The starting design is a nanobody that lays its CDR3 loop across the strands of a YCII-related domain-containing protein, while CDR2 and the framework meet a neighboring helix. Nothing here is measured: structures and binding effects alike are computational predictions.

Target sequence: MAQTKYLLSVYGVEGAPAPTAEQMQEAFAAVDAFNRQLQEKGAWVFAGGLCPPDTATVVSVSEAQVMTTDGPFAESREHLGGFWVIQAADLDEALEWSRQASVACANPVEVRPFQSDV

Starting nanobody: DVQLVESGGGLVQPGGSLRLSCAASGFTFSINAMGWFRQAPGKEREFIGAILRRDDETFYAVSVKGRFTISRDNSKNTLYLQMNSLRPEDTAVYYCAASQGGYGGFYLFDYWGQGTLVTVSS

A model of the two together, with the target as the first chain:
């Protein structure tokens, strides 16, 4: 049990300028290279980009009734845009991967460990 | 269920042209970006370029800019790569890729084809 999973999250901000084509080209290329490094080193579990928060739906159940609400759960200007799930021996290793992820996507990356045995 | 299938690879002389196709199927929702990558023997995979669904804006790696053109046909769910003025250095396996997400600057290609070989040789 030498490995723990970590969630590396990237958040988008409502109202932020749309990236230029050049910025998107750089991000696609850099993120692809970073993902290959994760895979080569055996740290890759999964990664995904998310659609914008206005595509979200909240589902809840109250008194045996299912209710759905359009929009994201949190009333916030910042929403999850994408993530990696990685495996690392400890937080120091996860933080080094996260530094590389942050450089690749040109965004801050939030690092959170998974509960054990996930 | 989700598939990307490349075709159109083959042998071509230097200075020649080829058109690659990538047929997309099994997607339930819109693809937000599609792109091309290539991998030459013994080298790392190289990003070639992409096209965005939102405005059909295209962008290209410096190594192919002016020689390669990306386009798509939404009625056929097909991506194309027109390769002109081919050089021996363009010899590689060419891969099609697609992304369904991209919010917040997180641009990841989620889906990949198996590749089509292009050989540029006399």
């Amino acid at each position: 049990m030498a490995q723990t999973k970590y969630l590396l999250s990237v958040y988008g901000v409502e109202g932020a300028p749309a990236p230029t084509a050049e910025q998107m080209q750089e991000a696609f290329a850099a993120v692809d290279a970073f993902n290959r490094q994760l895979q080569e080193k055996g740290a890759w579990v999964f990664a995904g980009g998310l659609c914008p928060p206005d595509t979200a739906t909240v589902v809840s159940v109250s008194e045996a009734q299912v209710m759905t609400t359009d929009g994201p759960f949190a009333e916030s200007r910042e929403h999850l845009g994408g993530f990696w799930v990685i495996q690392a021996a400890d937080l120091d290793e996860a933080l080094e991967w996260s530094r590389q992820a942050s450089v690749a996507c040109a965004n801050p990356v939030e690092v959170r460990p998974f509960q054990s045995d996930v | 269920d989700v598939q990307l299938v490349e075709s159109g690879g083959g042998l071509v002389q230097p200075g020649g042209s080829l058109r690659l196709s990538c047929a997309a199927s099994g997607f339930t929702f819109s693809i937000n970006a599609m792109g091309w990558f290539r991998q030459a023997p013994g080298k790392e995979r190289e990003f070639i370029g992409a096209i965005l669904r939102r405005d059909d804006e295209t962008f290209y790696a410096v190594s192919v800019k002016g020689r390669f053109t990306i386009s798509r046909d939404n009625s056929k769910n097909t991506l194309y790569l027109q390769m002109n003025s081919l050089r021996p250095e363009d010899t590689a396996v060419y891969y099609c890729a697609a992304s369904q997400g991209g919010y917040g600057g997180f641009y990841l290609f989620d889906y990949w084809g198996q590749g089509t070989l292009v050989t540029v040789s006399s």

Numbering runs sequentially along each chain rather than by an antibody scheme, and residues belong to the binder unless marked as the target's. F47, F59, Y107 and F109 gather around target F28 on the helix, where E44 and R45 also form salt bridges with target R36 and D32, respectively. F106 and L108 rest on the strands, and Y103 reaches target P52 and P53. Each step makes one or more swaps in the parent sequence, the best design so far.

Step 1 is G105R+F106Y+Y107F. G105 grazes target C105 and N107, F106 covers a strand surface including target V10, G48 and W84, and Y107 lies against target P19, M24 and F28. Predicted affinity falls. R105 reaches target P19 and M24, while Y106 hydrogen-bonds to target N107 but leaves much of its strand surface. The added hydroxyl may draw the ring from its seat, though the three effects cannot be separated.

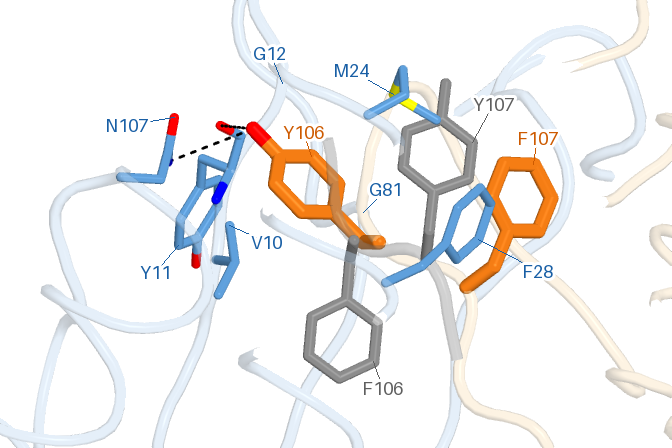
F106Y and Y107F, with old side chains gray and new ones orange, appear among target residues in blue, including V10, M24, F28 and N107. Throughout, dashed lines are the polar contacts of just the one model drawn; a bond that most other predictions lack is treated as absent in the text.

Step 2, L52S, changes a CDR2 leucine that touches target M24. The variant underperforms in silico. It cannot be placed reliably on the target, so lost nonpolar contact with the methionine is only a possible explanation.

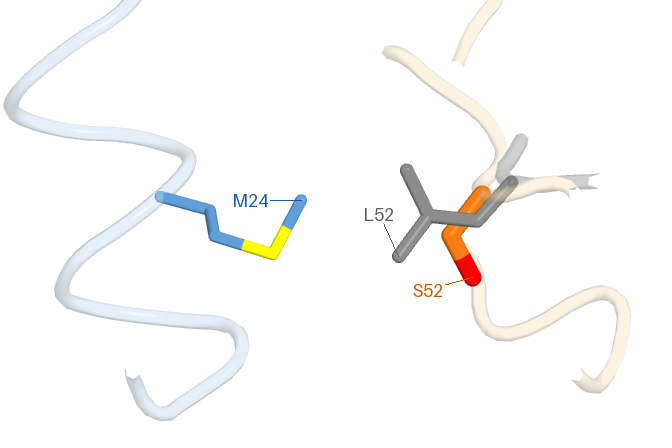
L52S is shown beside target M24.

Step 3 combines L52E+R54S+F106A. L52 meets target M24, R54 skims target A18, P19 and M24, and F106 sits on the strands. The calculation disfavors the combination and yields no dependable binding geometry. Removing a large ring and replacing a leucine with a charged residue could both cost hydrophobic packing.

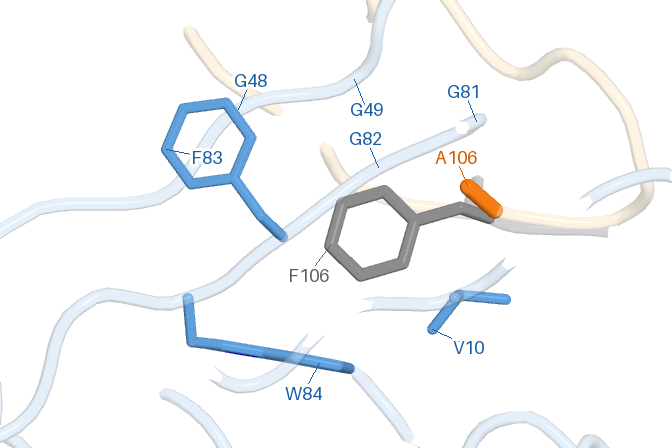
F106A is shown with target V10, G48, G49 and G81 through W84.

Step 4 makes Q100A+G105Y+L108Q. Q100 brushes target C51, G105 has only glancing contacts, and L108 rests on target A47 and G48. Predicted affinity rises, and all three swaps enter the parent sequence. Y105 lies against target P19, Q23 and A27, hydrogen-bonding to that glutamine. Q108 keeps the leucine's contacts and adds a hydrogen bond to target N35, while A100 remains peripheral. The new packing and polar bonds plausibly outweigh the loss of Y103's backbone bond to target L50.

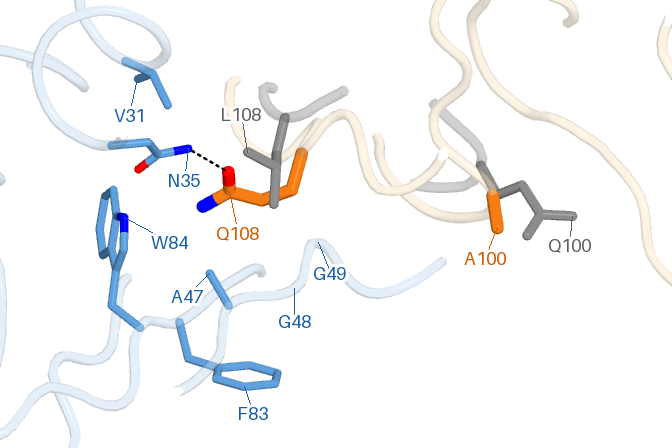
L108Q and Q100A are shown with target N35, A47, G48 and G49.

Step 5 is Y105G+Y107F+Q108L. Y105 and Q108 bond to target Q23 and N35, respectively, and Y107 contacts target M24 and F28. Predicted affinity falls sharply. F107 keeps the same partners, but both hydrogen bonds disappear, along with most packing at 105. The two reversions probably contribute, although the missing hydroxyl at 107 may matter too.

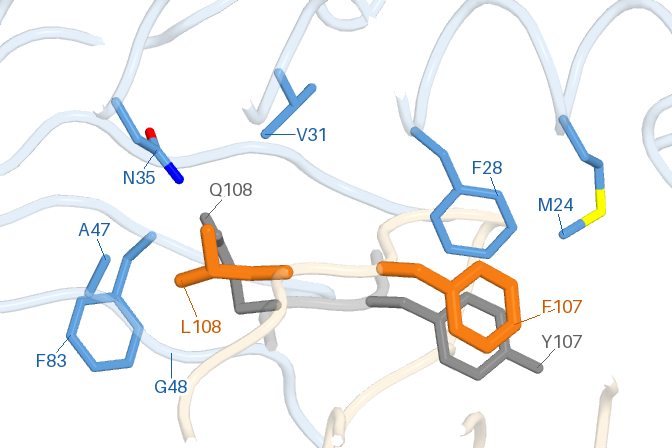
Q108L and Y107F appear with target M24, F28, N35 and A47.

In step 6, F109I replaces a CDR3 ring that leans on target F28. This swap is strongly disfavored by the calculation. Isoleucine still reaches target F28, but backbone hydrogen bonds from R45 to target R36 and from G102 to target L50 are lost. A branched side chain may fit this aromatic cluster less well than a flat ring, disturbing more distant contacts.

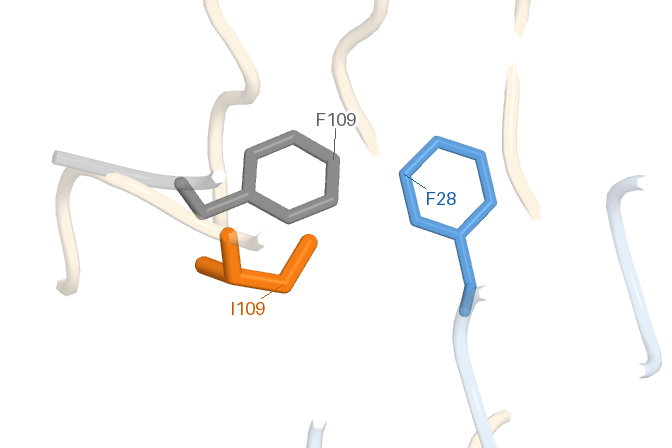
F109I is shown beside target F28.

Step 7, F106G, acts on the ring now touching target V10, Y11, G12 and G81. The design underperforms by a wide margin in silico. Glycine holds no steady contact with the target, suggesting that these strands need a bulky hydrophobic cover. Extra loop flexibility may add to the cost.

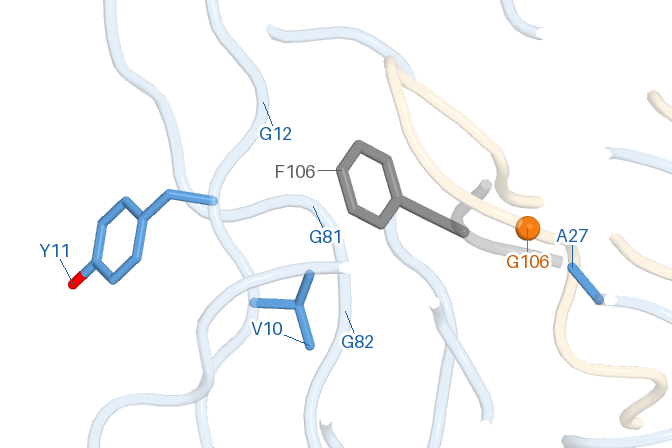
F106G appears with target V10, Y11, G12 and G81.

Step 8 introduces F59V+G101Y+Y105R. F59 in CDR2 contacts target A21, M24 and F28, G101 skims target G49 through C51, and Y105 spans target P19, Q23 and A27. Predicted affinity declines. Y101 settles against the stretch that glycine only skimmed, but V59 loses target M24, and R105 retains only target Q23, without the hydrogen bond. Those losses may exceed what the new ring supplies.

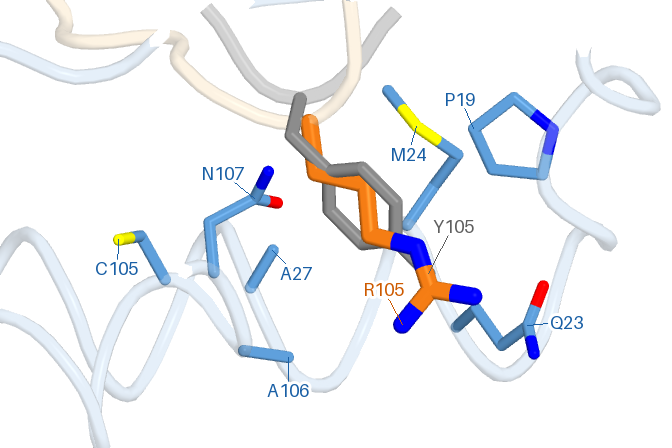
Y105R is shown with target P19, Q23, M24 and A27.

Step 9, F109Y, adds a hydroxyl to the ring beside target F28. Predicted affinity drops steeply, and no trustworthy pose emerges. The cluster may lack room or a polar partner for the hydroxyl, but there are no contacts to confirm this.

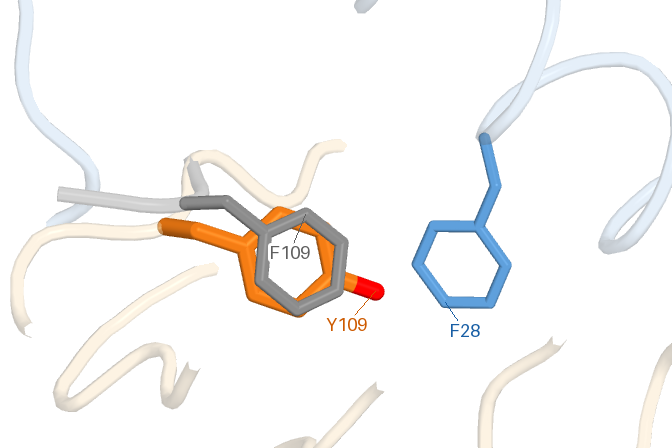
F109Y appears next to target F28.

Step 10 is F59L+G101W+F109L. Both phenylalanines touch target F28, while G101 sits lightly by target G49 through C51. The calculation strongly disfavors this set and leaves its placement uncertain. Losing the ring at 109 is a likely contributor, given step 6, though the other swaps could share the cost.

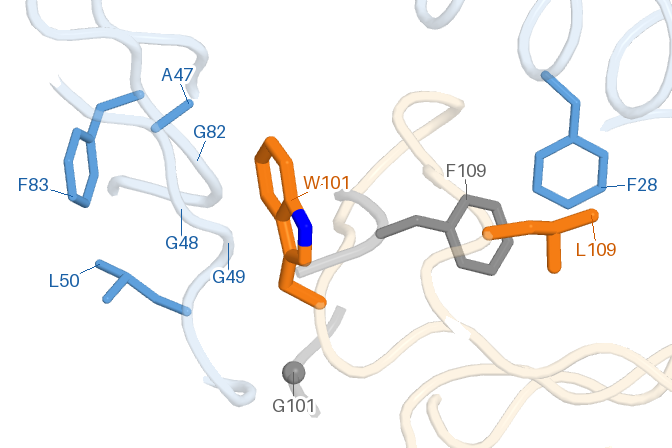
G101W and F109L are shown with target F28 and A47 through L50.

Step 11, Y107N, exchanges the CDR3 tyrosine lying against target M24 and F28. In silico, the variant falls far short of the parent sequence. The asparagine touches target F28 but no longer target M24, probably because a short polar side chain cannot span the two hydrophobic residues.

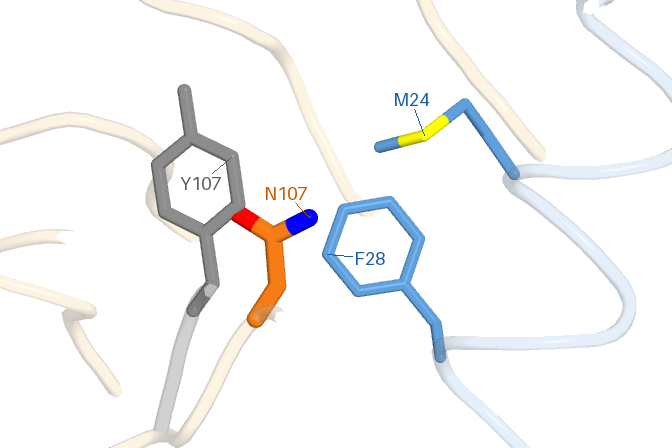
Y107N appears with target M24 and F28.

In step 12, G104F replaces a CDR3 glycine that grazes target P19 and M24. A large fall in predicted affinity follows. The binder shifts, the new ring merely brushes target N107, and Y103 loses its packing against target L50, C51 and G81. The loop may depend on glycine's small size or backbone freedom here.

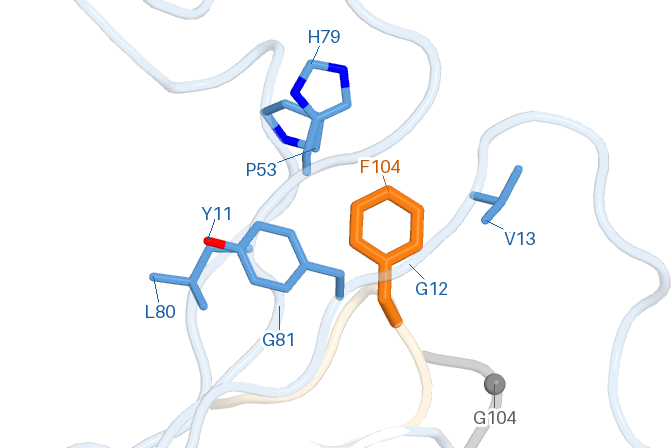
G104F is shown with target Y11, G12, V13 and H79, the old binder laid onto the new pose.

Step 13 brings G102S+Y105G+Q108E. G102 shares a backbone hydrogen bond with target L50, Y105 bonds to target Q23, and Q108 engages target N35, A47 and G48. The result underperforms heavily in silico. E108 keeps the bond to target N35 but loses its packing, while S102 and G105 make only faint contact. The penalty may accumulate along the loop.

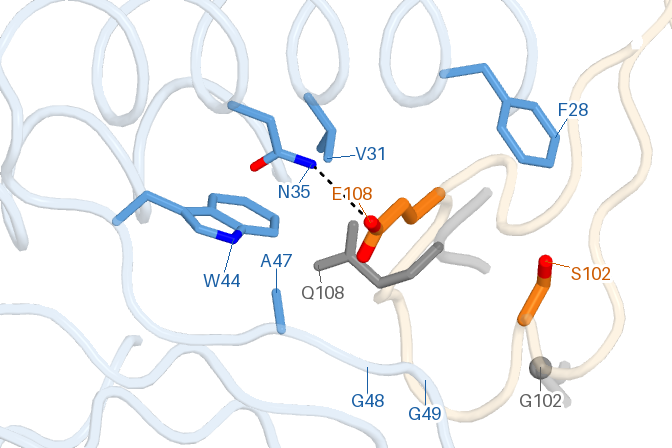
Q108E and G102S appear with target N35, A47, G48 and G49.

Step 14, Y105L, alters only the tyrosine that meets target P19, Q23 and A27. Predicted affinity falls. Leucine contacts target P19 and N107 but gives up the helix contacts and the hydrogen bond. Hydrophobic bulk alone seems not to replace tyrosine's reach and polar tip.

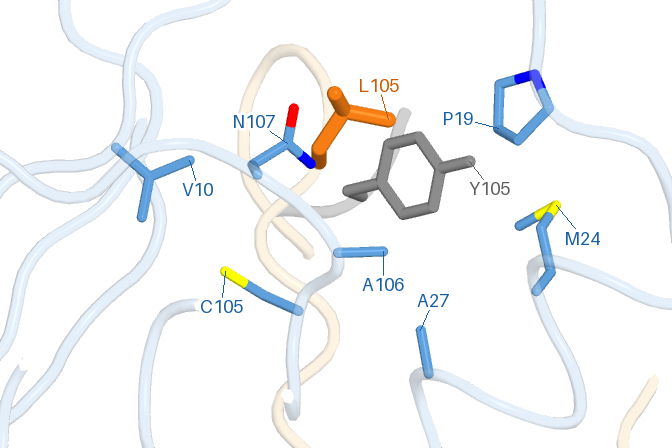
Y105L is shown with target P19, A27 and N107.

Step 15 is F59I+G102L+Y103S. F59 rests on target A21, M24 and F28, G102 bonds to target L50, and Y103 covers target L50 through P53 and G81. The calculation disfavors the change. I59 meets target M24 and Q25, L102 trades the backbone bond for contact with target F28, and S103 scarcely reaches the target. Uncovering the prolines, good partners for an aromatic ring, is one plausible cost among several.

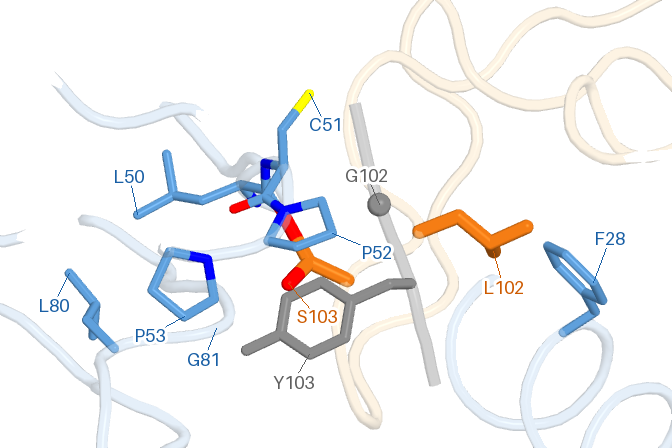
Y103S and G102L appear with target F28 and L50 through P53.

Step 16, D110L, replaces a CDR3 aspartate that brushes target A47. Predicted affinity rises sharply, and the swap joins the parent sequence. Leucine nestles against target W44 and A47, and A100 gains a backbone hydrogen bond with target G49 as G102 loses its bond to target L50. The likely benefit is that a nonpolar side chain covers a hydrophobic patch where a carboxylate would be costly to bury.

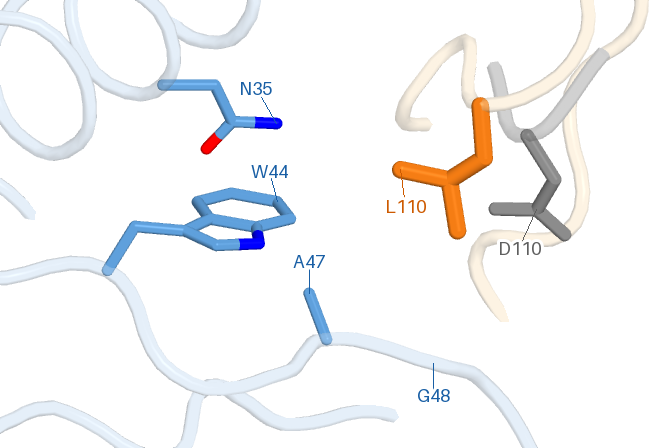
D110L is shown with target N35, W44, A47 and G48.

The best design carries Q100A+G105Y+L108Q+D110L. It far outperforms the starting nanobody in silico, and its interface is predicted with confidence.

Final nanobody: DVQLVESGGGLVQPGGSLRLSCAASGFTFSINAMGWFRQAPGKEREFIGAILRRDDETFYAVSVKGRFTISRDNSKNTLYLQMNSLRPEDTAVYYCAASAGGYGYFYQFLYWGQGTLVTVSS

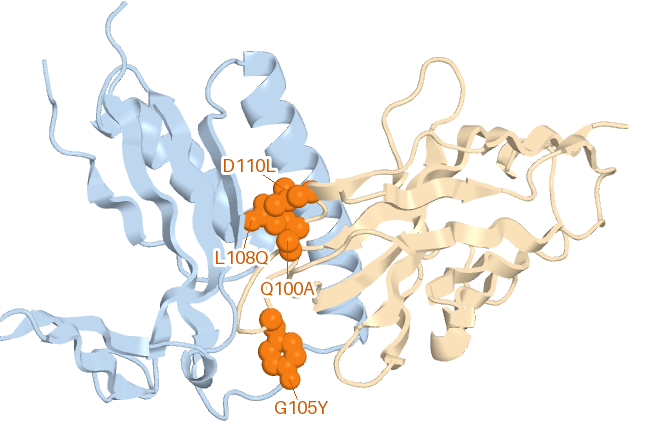
The final complex shows the target in pale blue and the binder in pale orange, with side chains that differ from the start as orange spheres.

For this target, the predictions favor an aromatic core: phenylalanine at 109 against target F28, tyrosine at 107 across target M24 and F28, and phenylalanine at 106 on the strands around target V10. Leucine at 110 extends the hydrophobic surface to target W44 and A47. Tyrosine is preferred at 105, near target P19, although its bond to target Q23 is absent from the final model. Glutamine at 108 suits target N35, Y103 covers the target prolines and F59 lines the helix, but these positions are varied only in combinations. The framework salt bridges persist untested.

The predictions argue against shrinking the core rings, adding a hydroxyl at 109, replacing L52 with serine or putting a bulky residue at G104. They favor keeping nonpolar surfaces covered and adding hydrogen bonds where existing packing can be preserved.